The target is a DUF779 domain-containing protein from Streptomycetaceae.

Target sequence: MTELERPLLADVYPALVSFLGTALVAEGEPGLARSVERLRFHGWCGCGPYCGYLRTAPEGRAENAWIHLDDGEEPRVWLQLDRDQASFAGMEICEFRLGPAPALDPDRPPHVK

Starting antibody Fv, with heavy and light chains each numbered sequentially: VH: EVQLVESGGGLIQPGGSLRLSCAASGLSIRHHDMSWVRQAPGKGLEWVSVIDPKGKTYYADSVKGRFTISRDNSKNTLYLQMNSLRAEDTAVYYCARGLDIFTSWGQGTLVTVSS VL: DIQMTQSPSSLSASVGDRVTITCQASQDVGIYLNWYQQKPGKAPKLLIYDASNLHTGVPSRFSGSGSGTDFTFTISSLQPEDIATYYCQQDYGDPWTFGQGTRLEIK

The two are predicted to dock like this:
Amino acid sequence: MTELERPLLADVYPALVSFLGTALVAEGEPGLARSVERLRFHGWCGCGPYCGYLRTAPEGRAENAWIHLDDGEEPRVWLQLDRDQASFAGMEICEFRLGPAPALDPDRPPHVK
Amino acid sequence: EVQLVESGGGLIQPGGSLRLSCAASGLSIRHHDMSWVRQAPGKGLEWVSVIDPKGKTYYADSVKGRFTISRDNSKNTLYLQMNSLRAEDTAVYYCARGLDIFTSWGQGTLVTVSS
Amino acid sequence: DIQMTQSPSSLSASVGDRVTITCQASQDVGIYLNWYQQKPGKAPKLLIYDASNLHTGVPSRFSGSGSGTDFTFTISSLQPEDIATYYCQQDYGDPWTFGQGTRLEIK
Repeated sequence: MTELERPLLADVYPALVSFLGTALVAEGEPGLARSVERLRFHGWCGCGPYCGYLRTAPEGRAENAWIHLDDGEEPRVWLQLDRDQASFAGMEICEFRLGPAPALDPDRPPHVK
Repeated sequence: EVQLVESGGGLIQPGGSLRLSCAASGLSIRHHDMSWVRQAPGKGLEWVSVIDPKGKTYYADSVKGRFTISRDNSKNTLYLQMNSLRAEDTAVYYCARGLDIFTSWGQGTLVTVSS
Repeated sequence: DIQMTQSPSSLSASVGDRVTITCQASQDVGIYLNWYQQKPGKAPKLLIYDASNLHTGVPSRFSGSGSGTDFTFTISSLQPEDIATYYCQQDYGDPWTFGQGTRLEIK
């Protein structure tokens, strides 16, 4: 499946994308905030019933570099940079509520709310 | 837009010291691997040093023990302390975002080591 | 150190031409090869990473392929603004090394 055939993350999870944009500007990352608008939904990590990792790039693109979007002491979303560090390969959904599962994401893990 | 602006270059005698600065805007350097890459006049590119988000540093063998990379996250500024300078250190020094893939570059600052 | 050898060292081509530059590594680097463009008097700019991934915002006329020791960079239809020196760079082994560069001119 080509990159252009995958839905935009903003179409699947608009509240998440809005949150990421605002939070990344607050973190001093306006360029990465704009890149979020171009992210495509690549499904979820299938690594276990407790994994909340949402993929936004093809496999093999992740860098071991993270931006933690916390709410005080509570982790909300942990973003993982693409190897080029100008976009994101995925994110760990922690204390962020996604809301009802949309039709565009039929395979959301049951423990991710 | 990401902007990286290097400063501190100049003419220095062999054995001297110089400190380069790279002021960043449009990104927070605490989140990224940040590197120095140099280019001798009329020559190709050579990686020099990198600092990762956790503050761990790495150096090319040619500068190890003489150069120290550092940063001030509150000023969003990267530094390169260059000691025991040699003629072969003469180059344009670029600040770049990245560990091994250099995605954003400054315009460079010229360091000339000559008698 | 892993040595990167580019071919040709320089070339001239006309607007609209297909341009191909090759890069050979002295040992297997997998797909860990990047391509940069450096225009005269300017800093380098990333075009392609991991052999074939187009960096965000880079025009689709640029492409890359290869693995192991032999890599190819292609401009499908040369434009006047593509005058530059092009560098390959491996990030498989420390130190990360660059090719000697290929200077591209427009006829």

All structures and effects described here come from comparing computer predictions, and none has been measured.

Up, down, or flat: predicted binding after heavy S28A? Heavy Ser28, in CDR-H1, hydrogen bonds to the backbone of target Glu27, and its own backbone bonds to target Gly28 and Glu29.

Result: Flat, by prediction, so the starting design remains the parent. Alanine keeps the backbone bonds to Gly28 and Glu29. The bond to the Glu27 backbone goes with the hydroxyl, but heavy Arg30 picks one up, which may explain why the serine is dispensable.

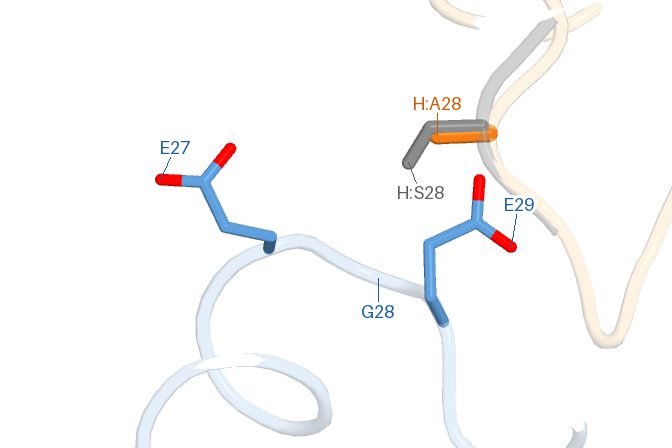
Heavy S28A beside target Glu27, Gly28 and Glu29, with the old side chain gray, the new one orange and the target's residues blue. Only one of the repeated predictions is pictured each time, with dashes for its possible hydrogen bonds; the discussion ignores those that don't recur across predictions.

Can I order heavy S28A + heavy I101V + light N53T without worrying about losing predicted binding? Heavy Ser28 contacts target Glu27 to Glu29 as before. Heavy Ile101, in CDR-H3, rests against target Arg83, and light Asn53, in CDR-L2, hydrogen bonds to target Arg61.

Result: Yes, binding is predicted to improve, and this mutant becomes the parent. Heavy Val101 still meets Arg83, while light Thr53 lies against Arg61 without the hydrogen bond. Light Tyr49 gains packing with Arg61, and heavy Arg97 with target Ala86. Since S28A alone changes little, the benefit probably involves one or both of the other replacements, whose compact, branched side chains may let their neighbors settle closer.

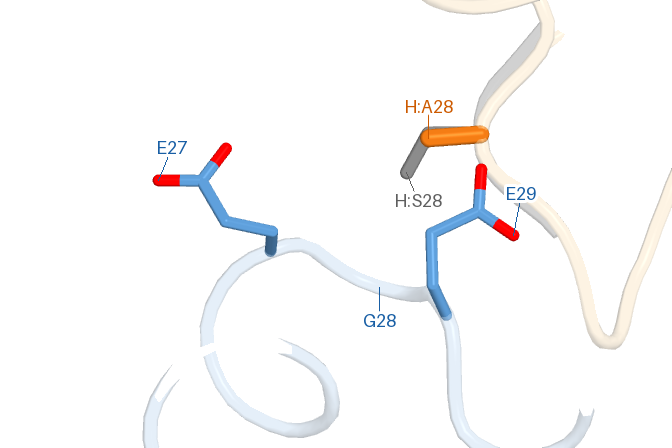
Heavy S28A in this mutant, with target Glu27, Gly28 and Glu29.

Is the heavy H31K mutant expected to hold on to the target more tightly? Heavy His31, in CDR-H1, nestles against target Glu27, Glu29 and Ile67 and hydrogen bonds to Glu29.

Result: Seemingly not; its predicted grip loosens sharply, and the parent stays. The model finds no reliable placement for the antibody, so there are no new contacts to read. Lysine might seem a natural partner for glutamates, but a flexible chain probably cannot stand in for a flat ring that both packs and hydrogen bonds.

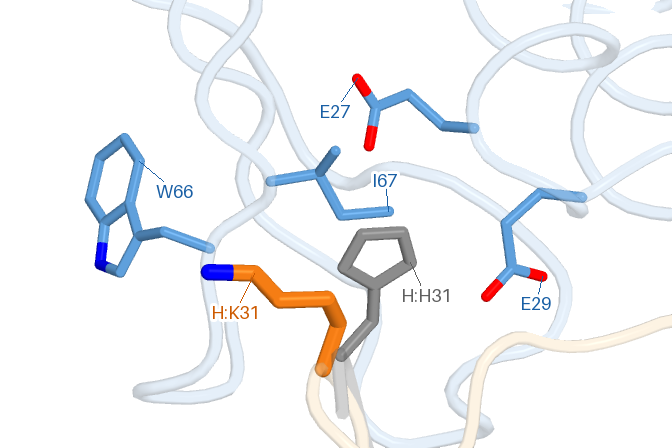
Heavy H31K laid onto the parent's pose, near target Glu27, Glu29, Trp66 and Ile67.

Evaluate heavy L27Y + heavy G98N: better predicted binder, worse, or equivalent? Heavy Leu27, in CDR-H1, only grazes target Gly28 and Glu29. Heavy Gly98, in CDR-H3, makes just slight contact with target Gln85.

Result: A worse binder, as modelled, and neither replacement is kept. Heavy Tyr27 stays as marginal as the leucine. Heavy Asn98 hydrogen bonds to the backbone of target Arg83 and both bonds to and packs against Gln85. However, heavy Arg97 loses its packing with target Gln85 and Ala86, and heavy His32 its packing with Glu29. The added bulk may displace established contacts, though this pair cannot show which replacement is responsible.

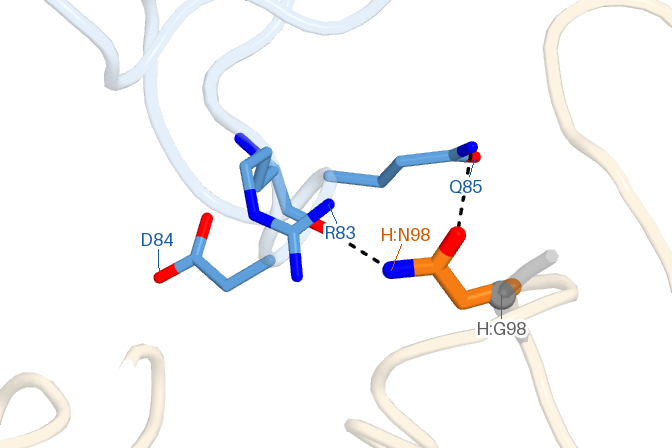
Heavy G98N with target Arg83, Asp84 and Gln85.

Do the predictions support taking heavy L27P + light D91S into the affinity-maturation round? Heavy Leu27 sits at the fringe of target Gly28 and Glu29, while light Asp91, in CDR-L3, forms a salt bridge with target Arg83.

Result: No; the pair is predicted to undermine binding severely, and the parent is unchanged. No trustworthy complex emerges. Proline could distort the CDR-H1 backbone that bonds to the target, and serine removes a negative charge beside Arg83. Either or both could account for the loss.

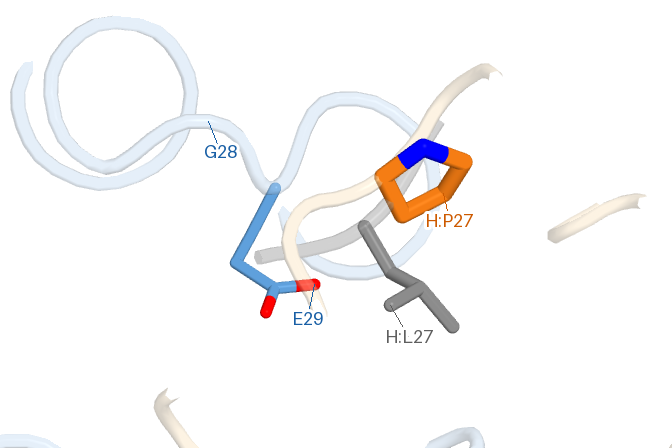
Heavy L27P beside target Gly28 and Glu29.

Can you tell me, please, whether predicted binding gets worse or better with heavy L27F + heavy R30I + heavy H31A? All three lie in CDR-H1. Leu27 is barely in contact, Arg30 forms a salt bridge with target Glu27 and bonds to its backbone, and His31 engages target Glu27, Glu29 and Ile67.

Result: Much worse, most likely, so the parent stands. The model cannot place this mutant with confidence. Isoleucine cannot make a salt bridge, and alanine has neither the ring nor the hydrogen bonding of histidine. The loss fits the sensitivity of heavy position 31 seen with lysine, but no single replacement can be blamed.

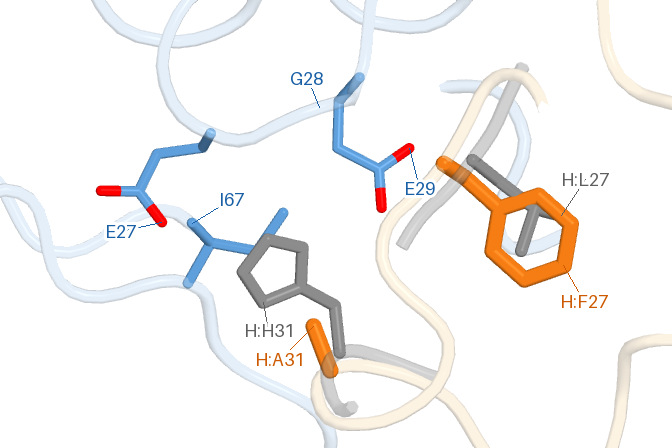
Heavy H31A and heavy L27F laid onto the parent's pose, with target Glu27, Gly28, Glu29 and Ile67.

Up, down, or flat: modelled binding after heavy D100S + light H55Y? Heavy Asp100, in CDR-H3, forms a salt bridge with target Arg83 but also sits near the like charge of target Glu63. Light His55, in CDR-L2, leans on target Asp84.

Result: Up, in the model, and this mutant is the new parent. Heavy Ser100 hydrogen bonds to Arg83 without bringing a negative charge near Glu63. The larger ring of light Tyr55 covers target Ala86 as well as Asp84. Relieved repulsion and broader packing are both plausible causes, and their shares are unknown.

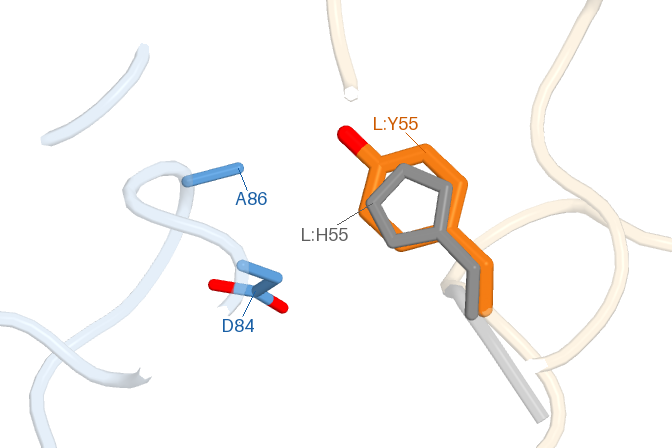
Light H55Y with target Asp84 and Ala86.

Can I order heavy T103S without expecting to lose binding? Heavy Thr103, in CDR-H3, packs against target Asp84 and hydrogen bonds to its backbone.

Result: Yes, computed binding improves, and this mutant takes over as the parent. Serine preserves both interactions. Light Tyr49 gains packing with target Asp82, and light Asp50 with target Arg83. Dropping the methyl group while keeping the hydroxyl may let this target loop sit more snugly against the light chain.

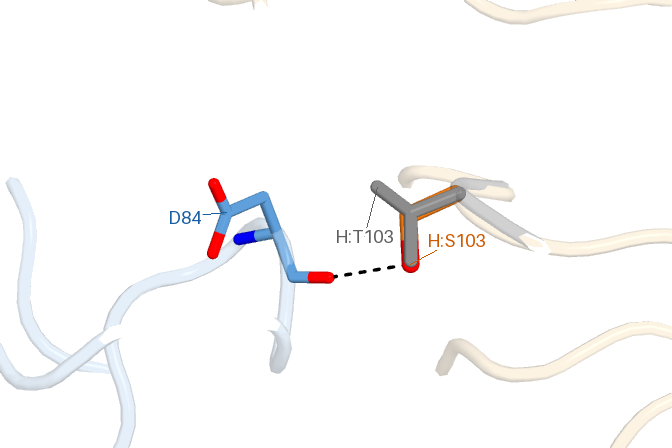
Heavy T103S beside target Asp84.

Does the model have heavy D33Y + heavy S103G + light D91Y holding the target more tightly? Heavy Asp33, in CDR-H1, bonds to and packs against target Gln85, close to the like charge of target Glu63. Heavy Ser103 bonds to the backbone of target Asp84, and light Asp91 pairs with target Arg83.

Result: Seemingly not; the predicted grip loosens, and the parent is retained. Heavy Tyr33 spreads over target Glu63, Ala65 and Gln85 and bonds to the backbone of target Asn64, but its side chain no longer bonds to Gln85. Heavy Gly103 has no steady contact. Light Tyr91 trades the salt bridge for packing, and light Tyr32 loses its packing with Arg83. The new aromatic contacts apparently fail to repay the lost polar ones.

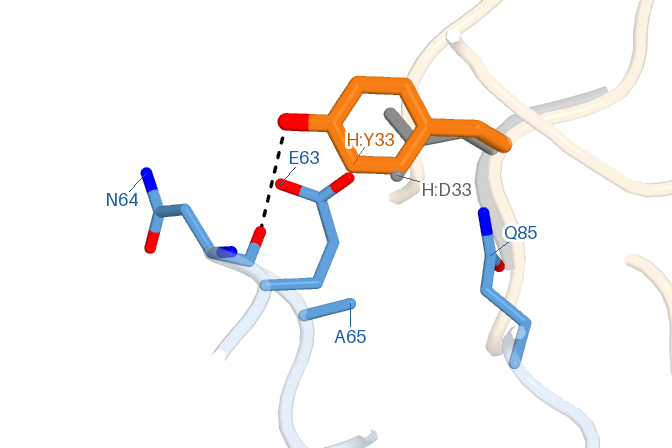
Heavy D33Y with target Glu63, Asn64, Ala65 and Gln85.

Evaluate heavy D33E + heavy R97Y + light D50G: is the modelled binder better, worse, or equivalent? Heavy Asp33 engages target Gln85. Heavy Arg97, in CDR-H3, bonds to the Gln85 backbone and packs against Gln85 and target Ala86. Light Asp50, in CDR-L2, lies against target Arg83 and forms a salt bridge with it.

Result: A far worse binder by prediction, and all three are dropped. Heavy Glu33 loses Gln85 yet remains near the negative charge of target Glu63. Heavy Tyr97 keeps Gln85 but not Ala86, light Gly50 loses Arg83, and heavy His32 also lets go of Gln85. Weakening the hold on Arg83 and Gln85 together probably explains the size of the drop.

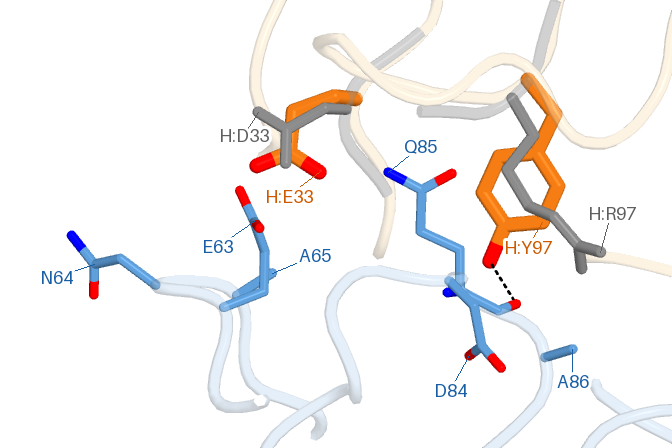
Heavy D33E and heavy R97Y with target Glu63, Asn64, Ala65, Asp84, Gln85 and Ala86.

Should heavy A28H + light Y49R + light D91W go into affinity maturation, going by the predictions? Heavy Ala28 bonds through its backbone to target Gly28 and Glu29. Light Tyr49, a framework residue, packs against target Arg61, Asp82 and Asp84 and hydrogen bonds to both aspartates. Light Asp91 supplies a salt bridge to target Arg83.

Result: No; predicted binding suffers greatly, and the parent stays. The antibody has no dependable modelled position, leaving the cause uncertain. Arginine at light 49 might suit the aspartates, but it removes a well-connected ring and puts positive charge near Arg61. Tryptophan at light 91 gives up the salt bridge, and histidine adds bulk at heavy 28.

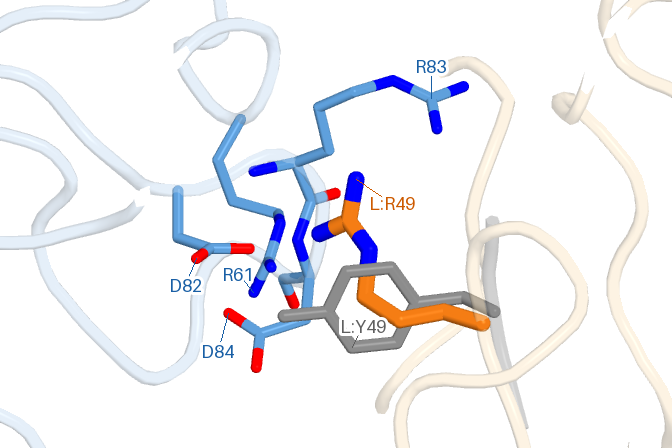
Light Y49R laid onto the parent's pose, with target Arg61, Asp82, Arg83 and Asp84.

Can you tell me, please, whether heavy G98N alone makes computed binding worse or better? In the parent, heavy Gly98 just brushes target Gln85.

Result: Far worse, most likely, and glycine stays. Asparagine again bonds to Gln85 and the backbone of target Arg83, and a few contacts appear elsewhere. Meanwhile, light Tyr49 loses its packing with target Arg61 and Asp82, and heavy Leu99 with target Glu63. Both mutants carrying Asn98 fare badly, suggesting that CDR-H3 needs the small size or backbone freedom of glycine more than extra hydrogen bonds.

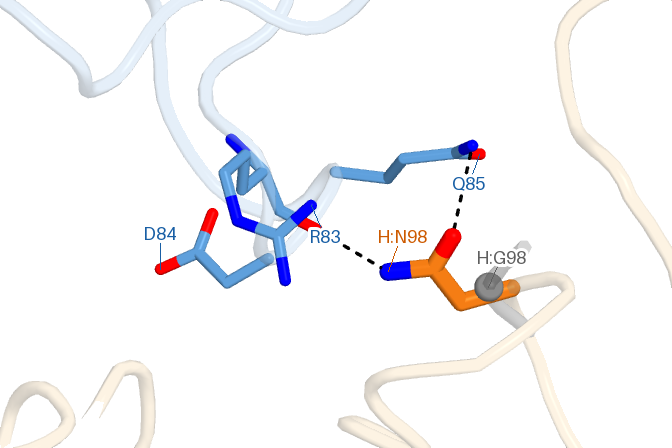
Heavy G98N as a single replacement, with target Arg83, Asp84 and Gln85.

Up, down, or flat: expected binding after heavy L27N? Heavy Leu27 has only glancing contact with target Gly28 and Glu29.

Result: Down, by prediction, so leucine is kept. Asparagine bonds to and packs against Glu29, but heavy Ala28 loses its backbone bond to that residue and heavy His31 loses its packing there. Leucine may serve mainly to shape CDR-H1. That would fit the losses with tyrosine, proline and phenylalanine too, although those came with other replacements.

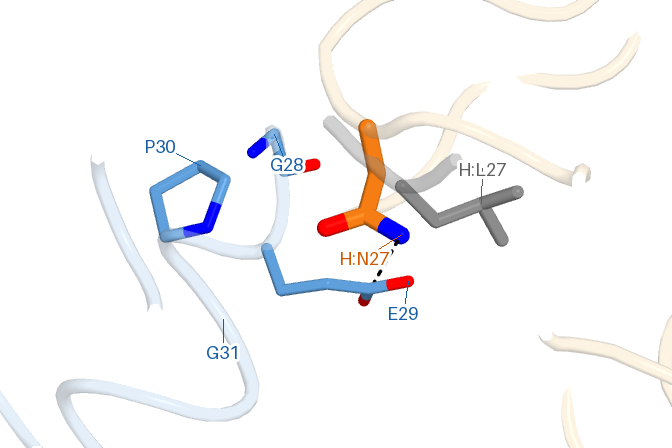
Heavy L27N with target Gly28, Glu29, Pro30 and Gly31.

Can I order heavy H32R without worrying about a predicted loss of binding? Heavy His32, in CDR-H1, spans target Glu29 and Gln85, packing against and hydrogen bonding to both.

Result: No, the model says binding likely drops, and the parent is unchanged. Arginine forms a salt bridge with Glu29 and bonds to the Gln85 backbone, but the ring's packing is gone. Heavy Arg97 loses its own bond to that backbone, and heavy Ala28 its bond to target Gly28. The longer side chain seems to disturb its neighbors more than its charge helps.

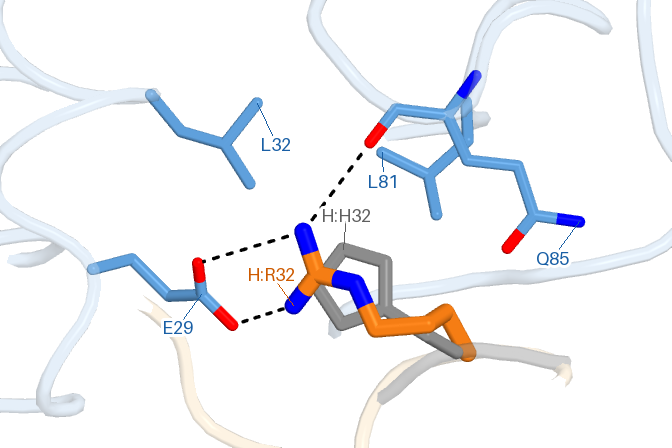
Heavy H32R with target Glu29, Leu32, Leu81 and Gln85.

Is the heavy L99V + light Y32H mutant predicted to hold on more tightly? Heavy Leu99, in CDR-H3, rests against target Glu63, and light Tyr32, in CDR-L1, against target Arg83.

Result: Seemingly not; its predicted grip stays similar, and the parent is kept. Both smaller side chains retreat to faint contact, and light Thr53 loses its packing with target Arg61. These contacts may contribute little, since the contact changes alone do not explain why the outcome holds steady.

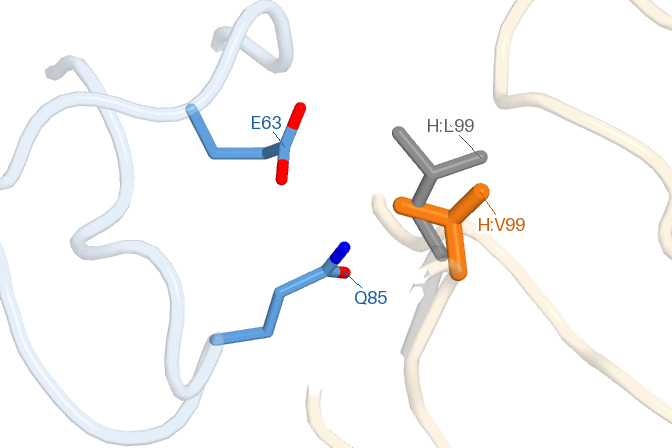
Heavy L99V with target Glu63 and Gln85.

The best design overall carries heavy S28A + D100S + I101V + T103S and light N53T + H55Y. Its modelled interface is confident, and it is predicted to bind far better than the starting antibody.

Final sequence: VH: EVQLVESGGGLIQPGGSLRLSCAASGLAIRHHDMSWVRQAPGKGLEWVSVIDPKGKTYYADSVKGRFTISRDNSKNTLYLQMNSLRAEDTAVYYCARGLSVFSSWGQGTLVTVSS VL: DIQMTQSPSSLSASVGDRVTITCQASQDVGIYLNWYQQKPGKAPKLLIYDASTLYTGVPSRFSGSGSGTDFTFTISSLQPEDIATYYCQQDYGDPWTFGQGTRLEIK

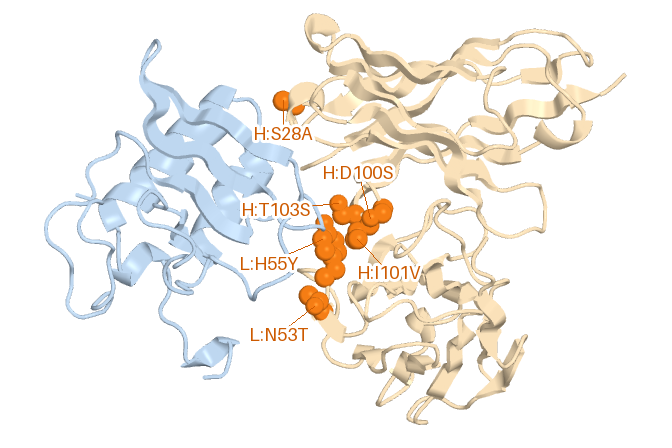
The final complex, with the target pale blue, the antibody pale orange and the side chains that differ from the start as orange spheres.

The predictions favor a binder that holds two stretches of this target together. At target Glu27 to Glu29, they favor histidine rings at heavy 31 and 32, with arginine at heavy 30 pairing with Glu27. Heavy 28 works through its backbone and can be serine or alanine, while heavy 27 does best as leucine.

At target Asp82 to Ala86, the favored design meets Arg83 with aspartates at light 50 and 91, a neutral serine at heavy 100 and valine at heavy 101. It gives Asp84 a small hydroxyl at heavy 103 and tyrosines at light 49 and 55, and holds Gln85 with heavy His32, Asp33 and Arg97. Light Thr53 borders target Arg61. Several of these preferences rest on combined replacements, and the clearest isolated gain is heavy T103S.

The predictions argue against swapping the heavy histidines for long positive side chains, filling the space at heavy Gly98, or stripping the light chain's acidic partners from Arg83. Here a new hydrogen bond or salt bridge tends not to pay when it displaces the contacts around it.